# A nanobody against a Bacteroidota nucleotidyl transferase domain

The surface this nanobody covers is a largely hydrophobic helical patch, bordered by a short strand and a few charged side chains. It belongs to a polymerase nucleotidyl transferase domain-containing protein from Bacteroidota. All structures and effects described here come from computational prediction, and real binding may differ.

Target sequence: MIDLIKNNTEALASICVEHYVKSLHLFGSAAKGDFNPKKSDLDFVVEFNDAIDPIDYADNFFSLLDALKQLFQKEVDLLSFRALRNQVIISEFNNTKVQLYAA

Starting nanobody: QVQLVESGGGLVQAGGSLRLSCAASGRTSSIVTYAWFRQAPGKEREFVAAVFFQGIEFYADSVKGRFTISRDNAKNTVFLQMNSLKPEDTAVYYCAADGGRRSSGGLGDFLYWGQGTQVTVSS

Co-folded model of the target and the binder:
Amino acid sequence: MIDLIKNNTEALASICVEHYVKSLHLFGSAAKGDFNPKKSDLDFVVEFNDAIDPIDYADNFFSLLDALKQLFQKEVDLLSFRALRNQVIISEFNNTKVQLYAA
Amino acid sequence: QVQLVESGGGLVQAGGSLRLSCAASGRTSSIVTYAWFRQAPGKEREFVAAVFFQGIEFYADSVKGRFTISRDNAKNTVFLQMNSLKPEDTAVYYCAADGGRRSSGGLGDFLYWGQGTQVTVSS
């Protein structure tokens, strides 16, 4: 999994700039190295910068989701940082996160 | 194939409170965003508040701190709690819903709309 991320660093950064991303983290099995490349989803947490228009949030979120799916050719679960409430997910995120992009 | 029905509108004195409800029925599992809009006589419809499926809330600056949007997914209902109401809040309030994927852009392109409920705030 690390090679897939490493091989796409510039494209990922461009996608993040284009979608007003403040930070993007990978977490879960892919970040831990437990990833099954045939079956596992990529799990991301995104934080958008304050410049994003609140009215356009949903369109921007799903455009980013689609761009990540296309870039990595994998199923992607995308969570907003502002939406983290489930303690199981928060614990996994904090214990496994790998920063892939920061503005 | 989603139907939205607003309720809870009425006449209230300035400084008062009112709670709007929007009941969604049909294929509601595909809805990503619920929103409230309002339209005063002679004005363009304007955004009031939205709630994204992950629970992120958005508010127009004119209502921030006074209005709260919430959703009850078990009942397929979205609410708008309106506190500290002003005469400027007088409008027809519309519930809207959208799937959010590959839309043509902007909040004006919400796929589903209710019929509206009148809110009148007297001074």
């Amino acid at each position: 999994m690390i090679d897939l991320i490493k091989n796409n660093t510039e494209a990922l950064a461009s996608i993040c700039v284009e979608h007003y991303v403040k930070s993007l983290h990978l977490f879960g099995s892919a970040a831990k190295g437990d990833f099954n490349p045939k079956k596992s989803d990529l799990d991301f947490v995104v934080e958008f910068n304050d410049a994003i228009d609140p009215i356009d949030y949903a369109d921007n979120f799903f455009s980013l989701l689609d761009a990540l799916k296309q870039l990595f050719q994998k199923e992607v679960d995308l969570l907003s940082f502002r939406a983290l409430r489930n303690q199981v997910i928060i614990s996994e995120f904090n214990n496994t996160k790998v920063q892939l992009y920061a503005a | 194939q989603v139907q939205l029905v607003e309720s809870g509108g009425g006449l209230v004195q300035a400084g008062g409170s009112l709670r709007l409800s929007c009941a969604a029925s049909g294929r509601t599992s595909s809805i990503v965003t619920y929103a409230w809009f309002r339209q005063a006589p002679g004005k363009e419809r304007e955004f009031v508040a939205a709630v994204f499926f992950q629970g992120i809330e958005f508010y127009a600056d004119s209502v921030k701190g006074r209005f709260t949007i919430s959703r009850d997914n078990a009942k397929n209902t979205v609410f708008l709690q309106m506190n500290s109401l002003k005469p400027e809040d007088t409008a027809v309030y519309y519930c809207a819903a959208d799937g959010g994927r590959r839309s043509s852009g902007g909040l004006g392109d919400f796929l589903y709309w209710g019929q509206g409920t009148q809110v009148t705030v007297s001074s």

Residues are numbered sequentially along each chain, without an antibody numbering scheme. At the start, the binder's CDR2 lies across target Y57, A58, F61 and F62 and reaches the strand at L78 to S80, while CDR1 and CDR3 also meet target F62. Each step mutates the binder and compares the result with the incumbent, the best design so far.

## Step 1: Q54E

Should the binder carry Q54E, its predicted affinity will fall. Q54 rests against target F61 and hydrogen-bonds to the backbone of target L78 and S80. The variant has no reliable pose, but glutamate lacks the amide's hydrogen-bond donor and brings a charge that is probably costly to bury. The incumbent stays.

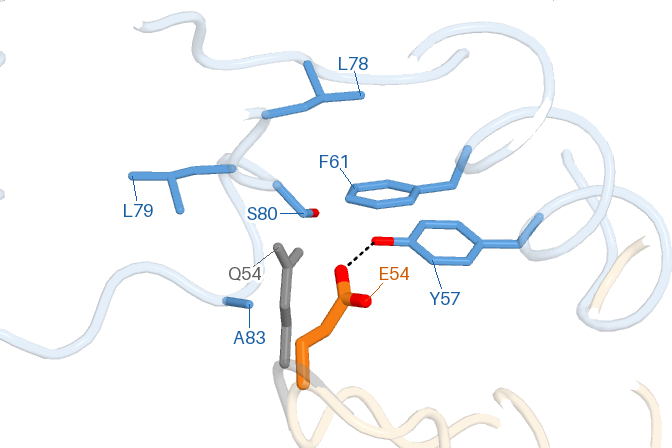
Q54E near target F61, L78 and S80, with the old side chain gray, the new one orange and target residues blue. Here and below, any dashes link polar atoms that lie close in one sampled model; the description keeps to bonds found in a majority of the models.

## Step 2: I56Y

If I56Y were made, predicted binding would be compromised. In CDR2, I56 nestles among target Y57, S80, R82 and A83. Tyrosine may be too large for this space, although the model settles on no pose that could show it. I56 is retained.

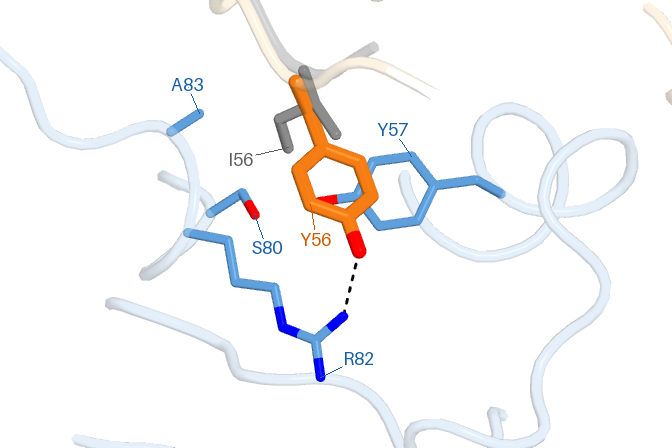
I56Y among target Y57, S80, R82 and A83.

## Step 3: F52V, I56T and R101V

I'd call F52V with I56T and R101V a predicted loser. Together they remove the ring that spans target Y57, A58, F61 and F62, make position 56 more polar, and give up CDR3's salt bridge to target D66. The variant cannot be placed reliably, no one mutation can be blamed, and all are discarded.

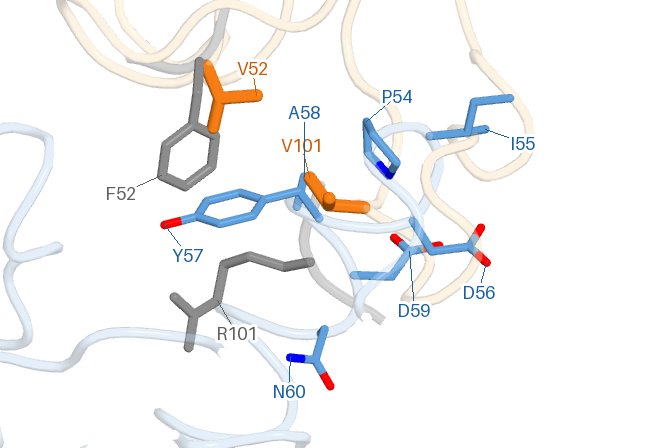
R101V and F52V laid onto the earlier design's pose, near target Y57, A58 and D59.

## Step 4: F58W

Should F58W be adopted, the target is expected to be held far more tightly. F58, in CDR2, lies against target P54 and Y57. Tryptophan keeps both contacts, adds target D53 and hydrogen-bonds to the backbone of target I52. Binder A50 and L107 also come against target P54.

The indole offers a broader face and an NH donor that phenylalanine lacks, which plausibly explains the gain. This variant becomes the incumbent.

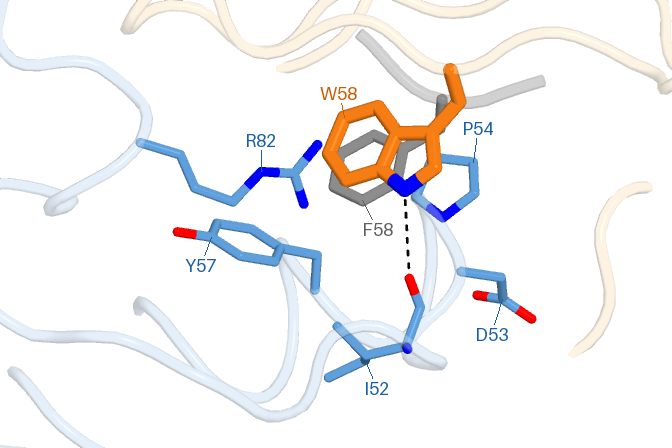
F58W beside target I52, D53, P54 and Y57.

## Step 5: F52L, F53Y and G55W

Note: F52L, F53Y and G55W together are expected to weaken the complex greatly. F52 and F53 both meet target F61 and F62, while G55 has no lasting contact. Lost aromatic packing or crowding in CDR2 could be responsible, but without a dependable pose the cause stays open. The incumbent stands.

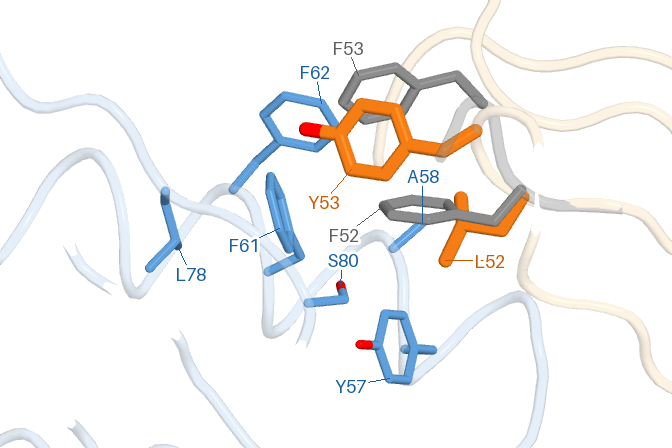
F52L and F53Y laid onto the earlier design's pose, near target Y57, F61 and F62.

## Step 6: I56V, G99R and D109G

Should the binder carry I56V, G99R and D109G, its computed affinity will rise. V56 keeps target Y57, R82 and A83 but no longer reaches S80. In CDR3, R99 loses glycine's faint contact with target F62, G109 just brushes target I55, and L107 leaves target P54.

These contacts do not explain the gain, and no single mutation can take credit. All three pass into the new incumbent.

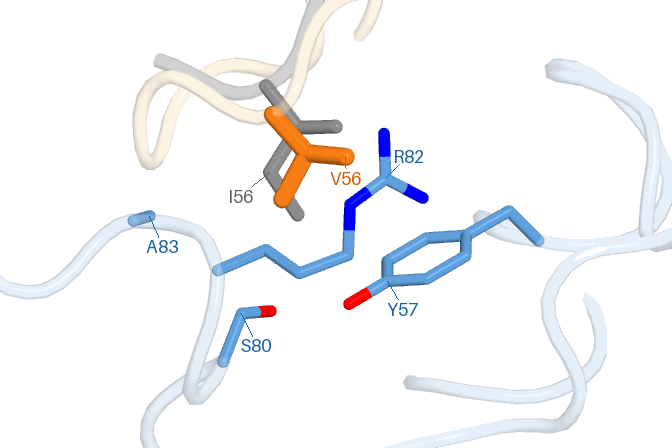
I56V among target Y57, S80, R82 and A83.

## Step 7: D98E

If D98E were made, modelled binding would probably suffer. D98, in CDR3, sits against target I55, whereas glutamate only grazes I55 and A58. Binder A50 also loses target P54, V56 loses target Y57, and W58 loses its backbone hydrogen bond. The extra methylene seems to disturb the fit well beyond its own site, so D98 remains.

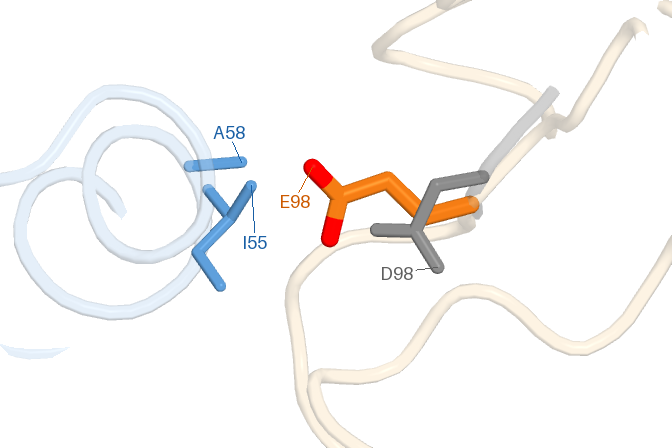
D98E near target I55 and A58.

## Step 8: R101Q

I'd call R101Q neutral for predicted binding. Arginine lies on target F62 and forms a salt bridge with target D66; glutamine only skims target D59 and F62. Binder F52 regains contact with target F62. The salt bridge appears dispensable, perhaps because water competes for its charges. The incumbent keeps R101.

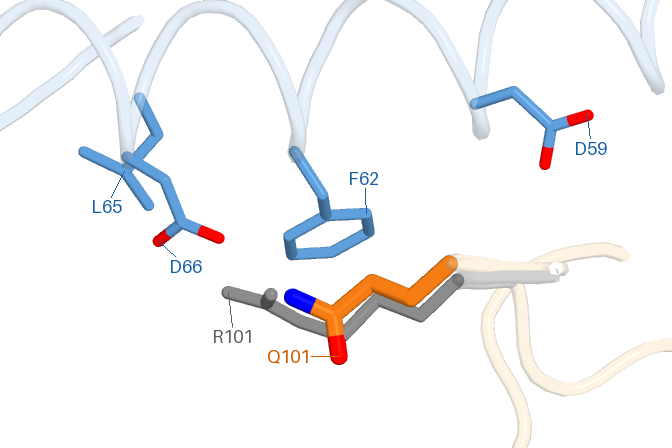
R101Q near target D59, F62 and D66.

## Step 9: G55F

Should G55F be adopted, the target is predicted to be held far more weakly. G55 now lies just within reach of target A83 and R85, and the variant finds no trustworthy pose. A ring may not fit here, or the CDR2 turn may need glycine's backbone freedom. Either would also be consistent with step 5, which included G55W. Glycine stays.

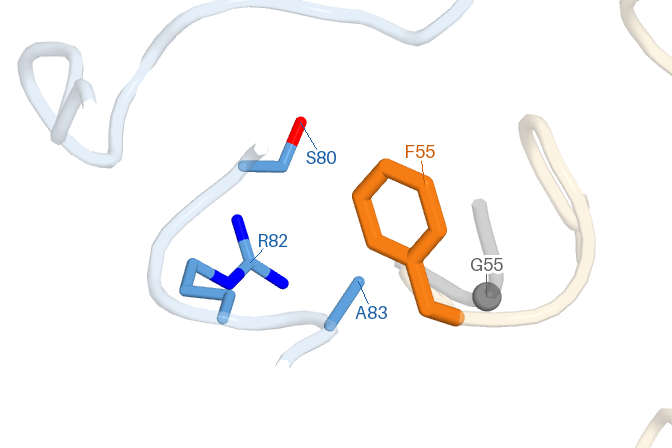
G55F laid onto the earlier design's pose, near target S80, R82 and A83.

## Step 10: F53W

Note: F53W is expected to weaken the complex. F53 sits firmly against target F62, but tryptophan makes only glancing contact, although binder F52 picks up that residue. The larger ring apparently seats less well here, and F53 is kept.

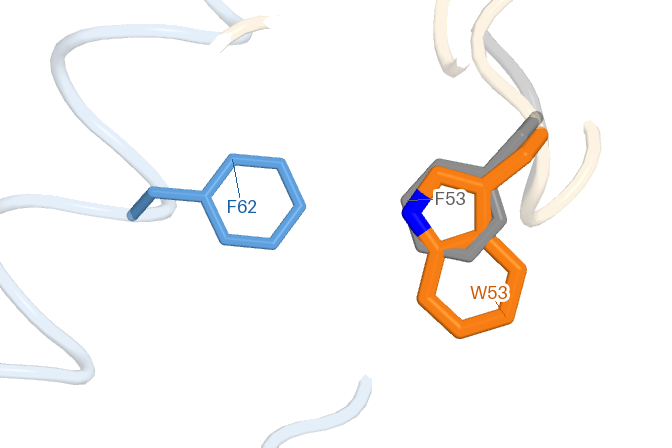
F53W beside target F62.

## Step 11: F52D, Q54E and W58F

Should the binder carry F52D, Q54E and W58F, its predicted affinity will fall steeply. Aspartate replaces a ring in the hydrophobic center, glutamate replaces the amide bonded to the target strand, and W58F reverses step 4. No credible pose emerges. Each mutation could contribute, and none is carried forward.

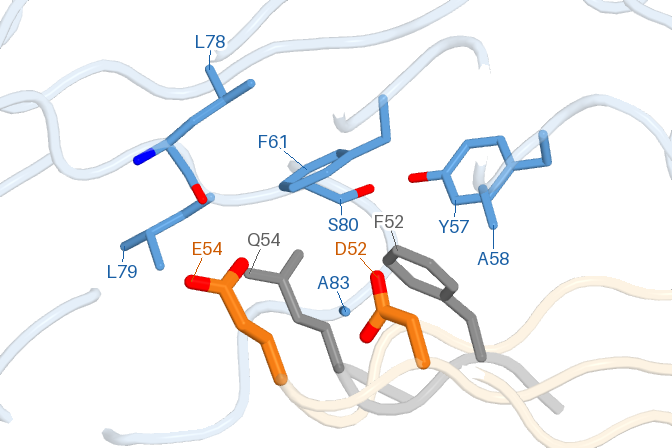
Q54E and F52D near target Y57, F61, L78 and S80.

## Step 12: E57W

If E57W were made, predicted binding would be essentially untouched. This CDR2 position hydrogen-bonds to target R82 through its backbone, so the bond survives. Tryptophan adds contact with target R85, as does the backbone of binder G55, but binder D98 moves near the like-charged target D59. Gains and costs may cancel, and the incumbent keeps E57.

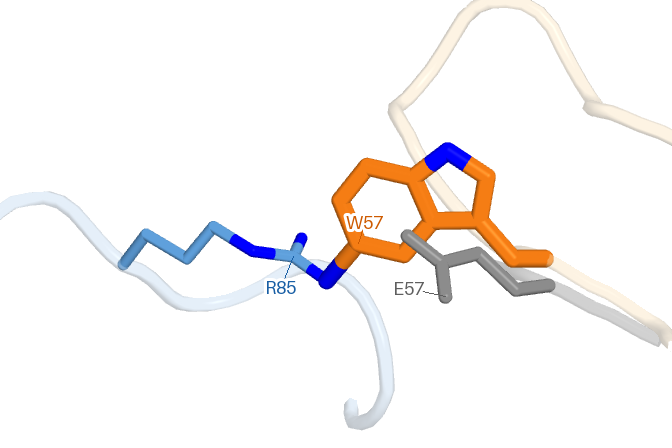
E57W beside target R85.

## Step 13: F52N, V56I and W58F

I'd call F52N with V56I and W58F a heavy loser in the predictions. N52 scarcely reaches target Y57 and gives up A58 and F61. I56 keeps valine's partners, while F58 loses target D53 and the bond to I52. The unmutated Q54 also loses its bonds to the target strand's backbone, suggesting that CDR2's contacts depend on one another. The incumbent is unchanged.

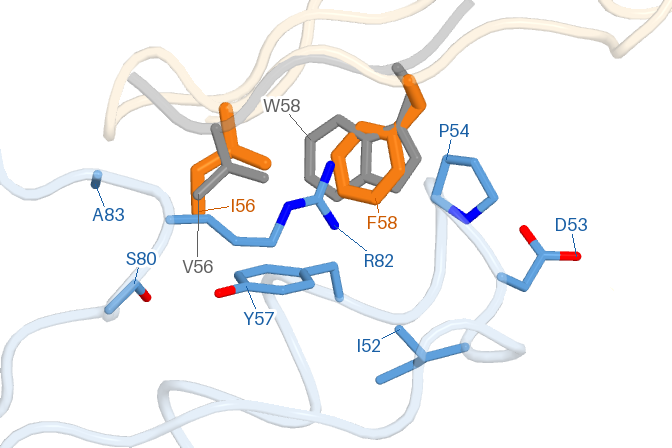
W58F and V56I near target I52, P54, Y57 and R82.

## Step 14: G109Y

Should G109Y be adopted, the target is expected to be held about as tightly. G109 only brushes target I55, and tyrosine finds no lasting partner, so this CDR3 side chain probably matters little to the interface. G109 remains.

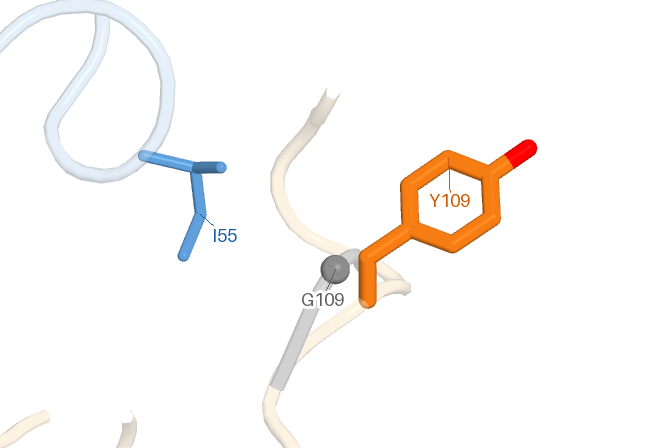
G109Y near target I55.

## Step 15: T33A, Q54E and W58F

Note: T33A, Q54E and W58F together are expected to weaken the complex greatly. A33 loses threonine's light contact with target P54 and A58. E54 leaves the target strand and F61, instead bonding to target Y57 and touching A83. F58 reaches target R82 but loses D53 and the I52 bond.

Binder F52 also loses target F61, while framework F37 and F47 meet target I55. The binder seems to shift into a poorer fit, and the set is discarded.

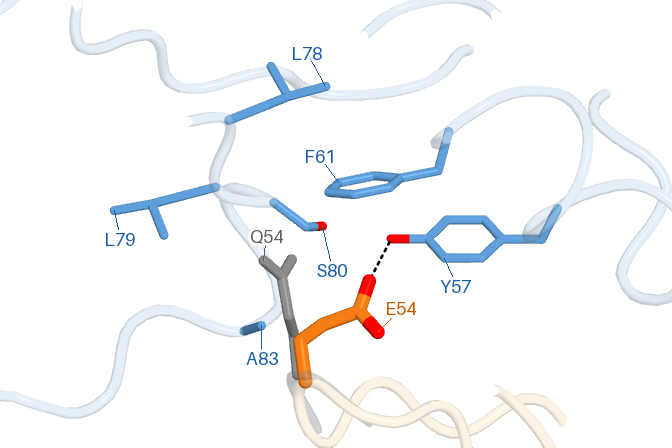
Q54E near target Y57, F61, S80 and A83.

## Step 16: T33M

Should the binder carry T33M, its modelled affinity will rise. In CDR1, T33 only grazes target P54 and A58, whereas methionine settles against P54. Its long, flexible, nonpolar side chain plausibly fills space that threonine leaves open.

Binder E57 also gains a salt bridge to target R85. Binder F52 regains target F62, but that contact also appears in steps with no benefit. T33M joins the incumbent.

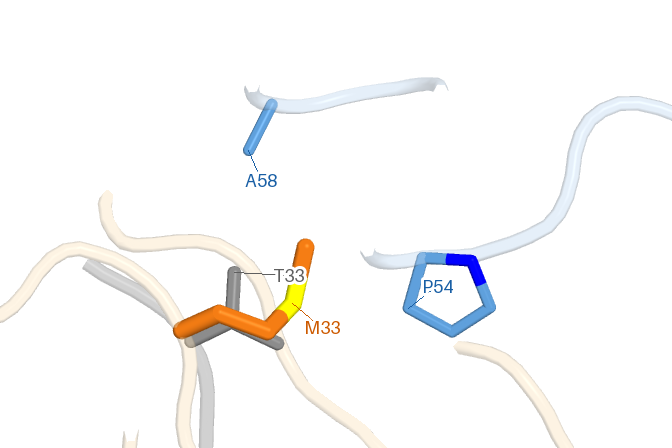
T33M near target P54 and A58.

## Step 17: V32W

If V32W were made, predicted binding would be compromised. Both side chains meet target F62 from CDR1, so the added bulk finds no new partner. Binder R102 gains packing and a salt bridge with target D59, while E57 loses its bridge to target R85. This exchange does not clearly explain the decline. V32 stays.

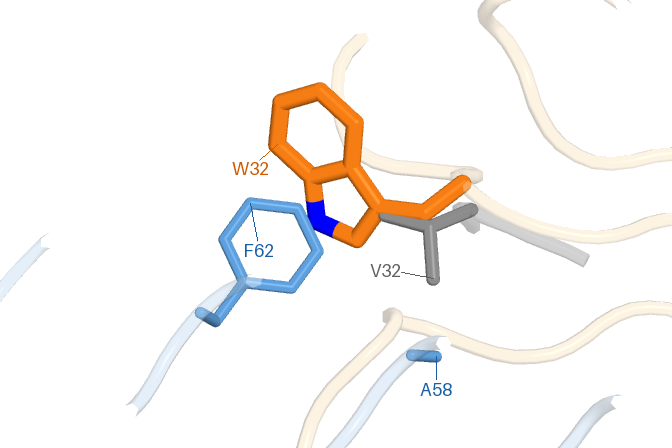
V32W near target A58 and F62.

## What this target wants from a binder

The best design carries T33M, I56V, F58W, G99R and D109G. It is predicted to bind far better than the start, and its interface is modelled with confidence.

Final nanobody: QVQLVESGGGLVQAGGSLRLSCAASGRTSSIVMYAWFRQAPGKEREFVAAVFFQGVEWYADSVKGRFTISRDNAKNTVFLQMNSLKPEDTAVYYCAADRGRRSSGGLGGFLYWGQGTQVTVSS

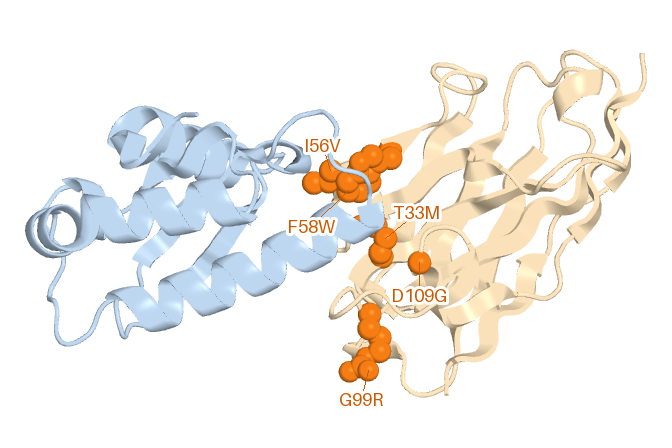
The final complex, with the target pale blue, the binder pale orange and side chains that differ from the start as orange spheres.

The predictions favor an interface carried by CDR2. Tryptophan at binder position 58 gives the clearest gain, covering target P54 and Y57 while bonding to the backbone of I52. Phenylalanines at binder 52 and 53 cover target F61 and F62, although 52 is only ever replaced alongside other mutations. Binder 54 favors glutamine's neutral amide against the target strand, 55 favors glycine, and 56 suits a compact aliphatic side chain. Outside CDR2, the predictions favor methionine at binder 33 against target P54 and the short aspartate at 98 against target I55.

Binder positions 57, 101 and 109 tolerate the single substitutions tried, and the salt bridge to target D66 appears optional. The predictions argue against glutamate at binder 54 or 98 and bulky aromatics at 32, 55 or 56. They also disfavor tryptophan at 53 and combinations that strip the ring from 52.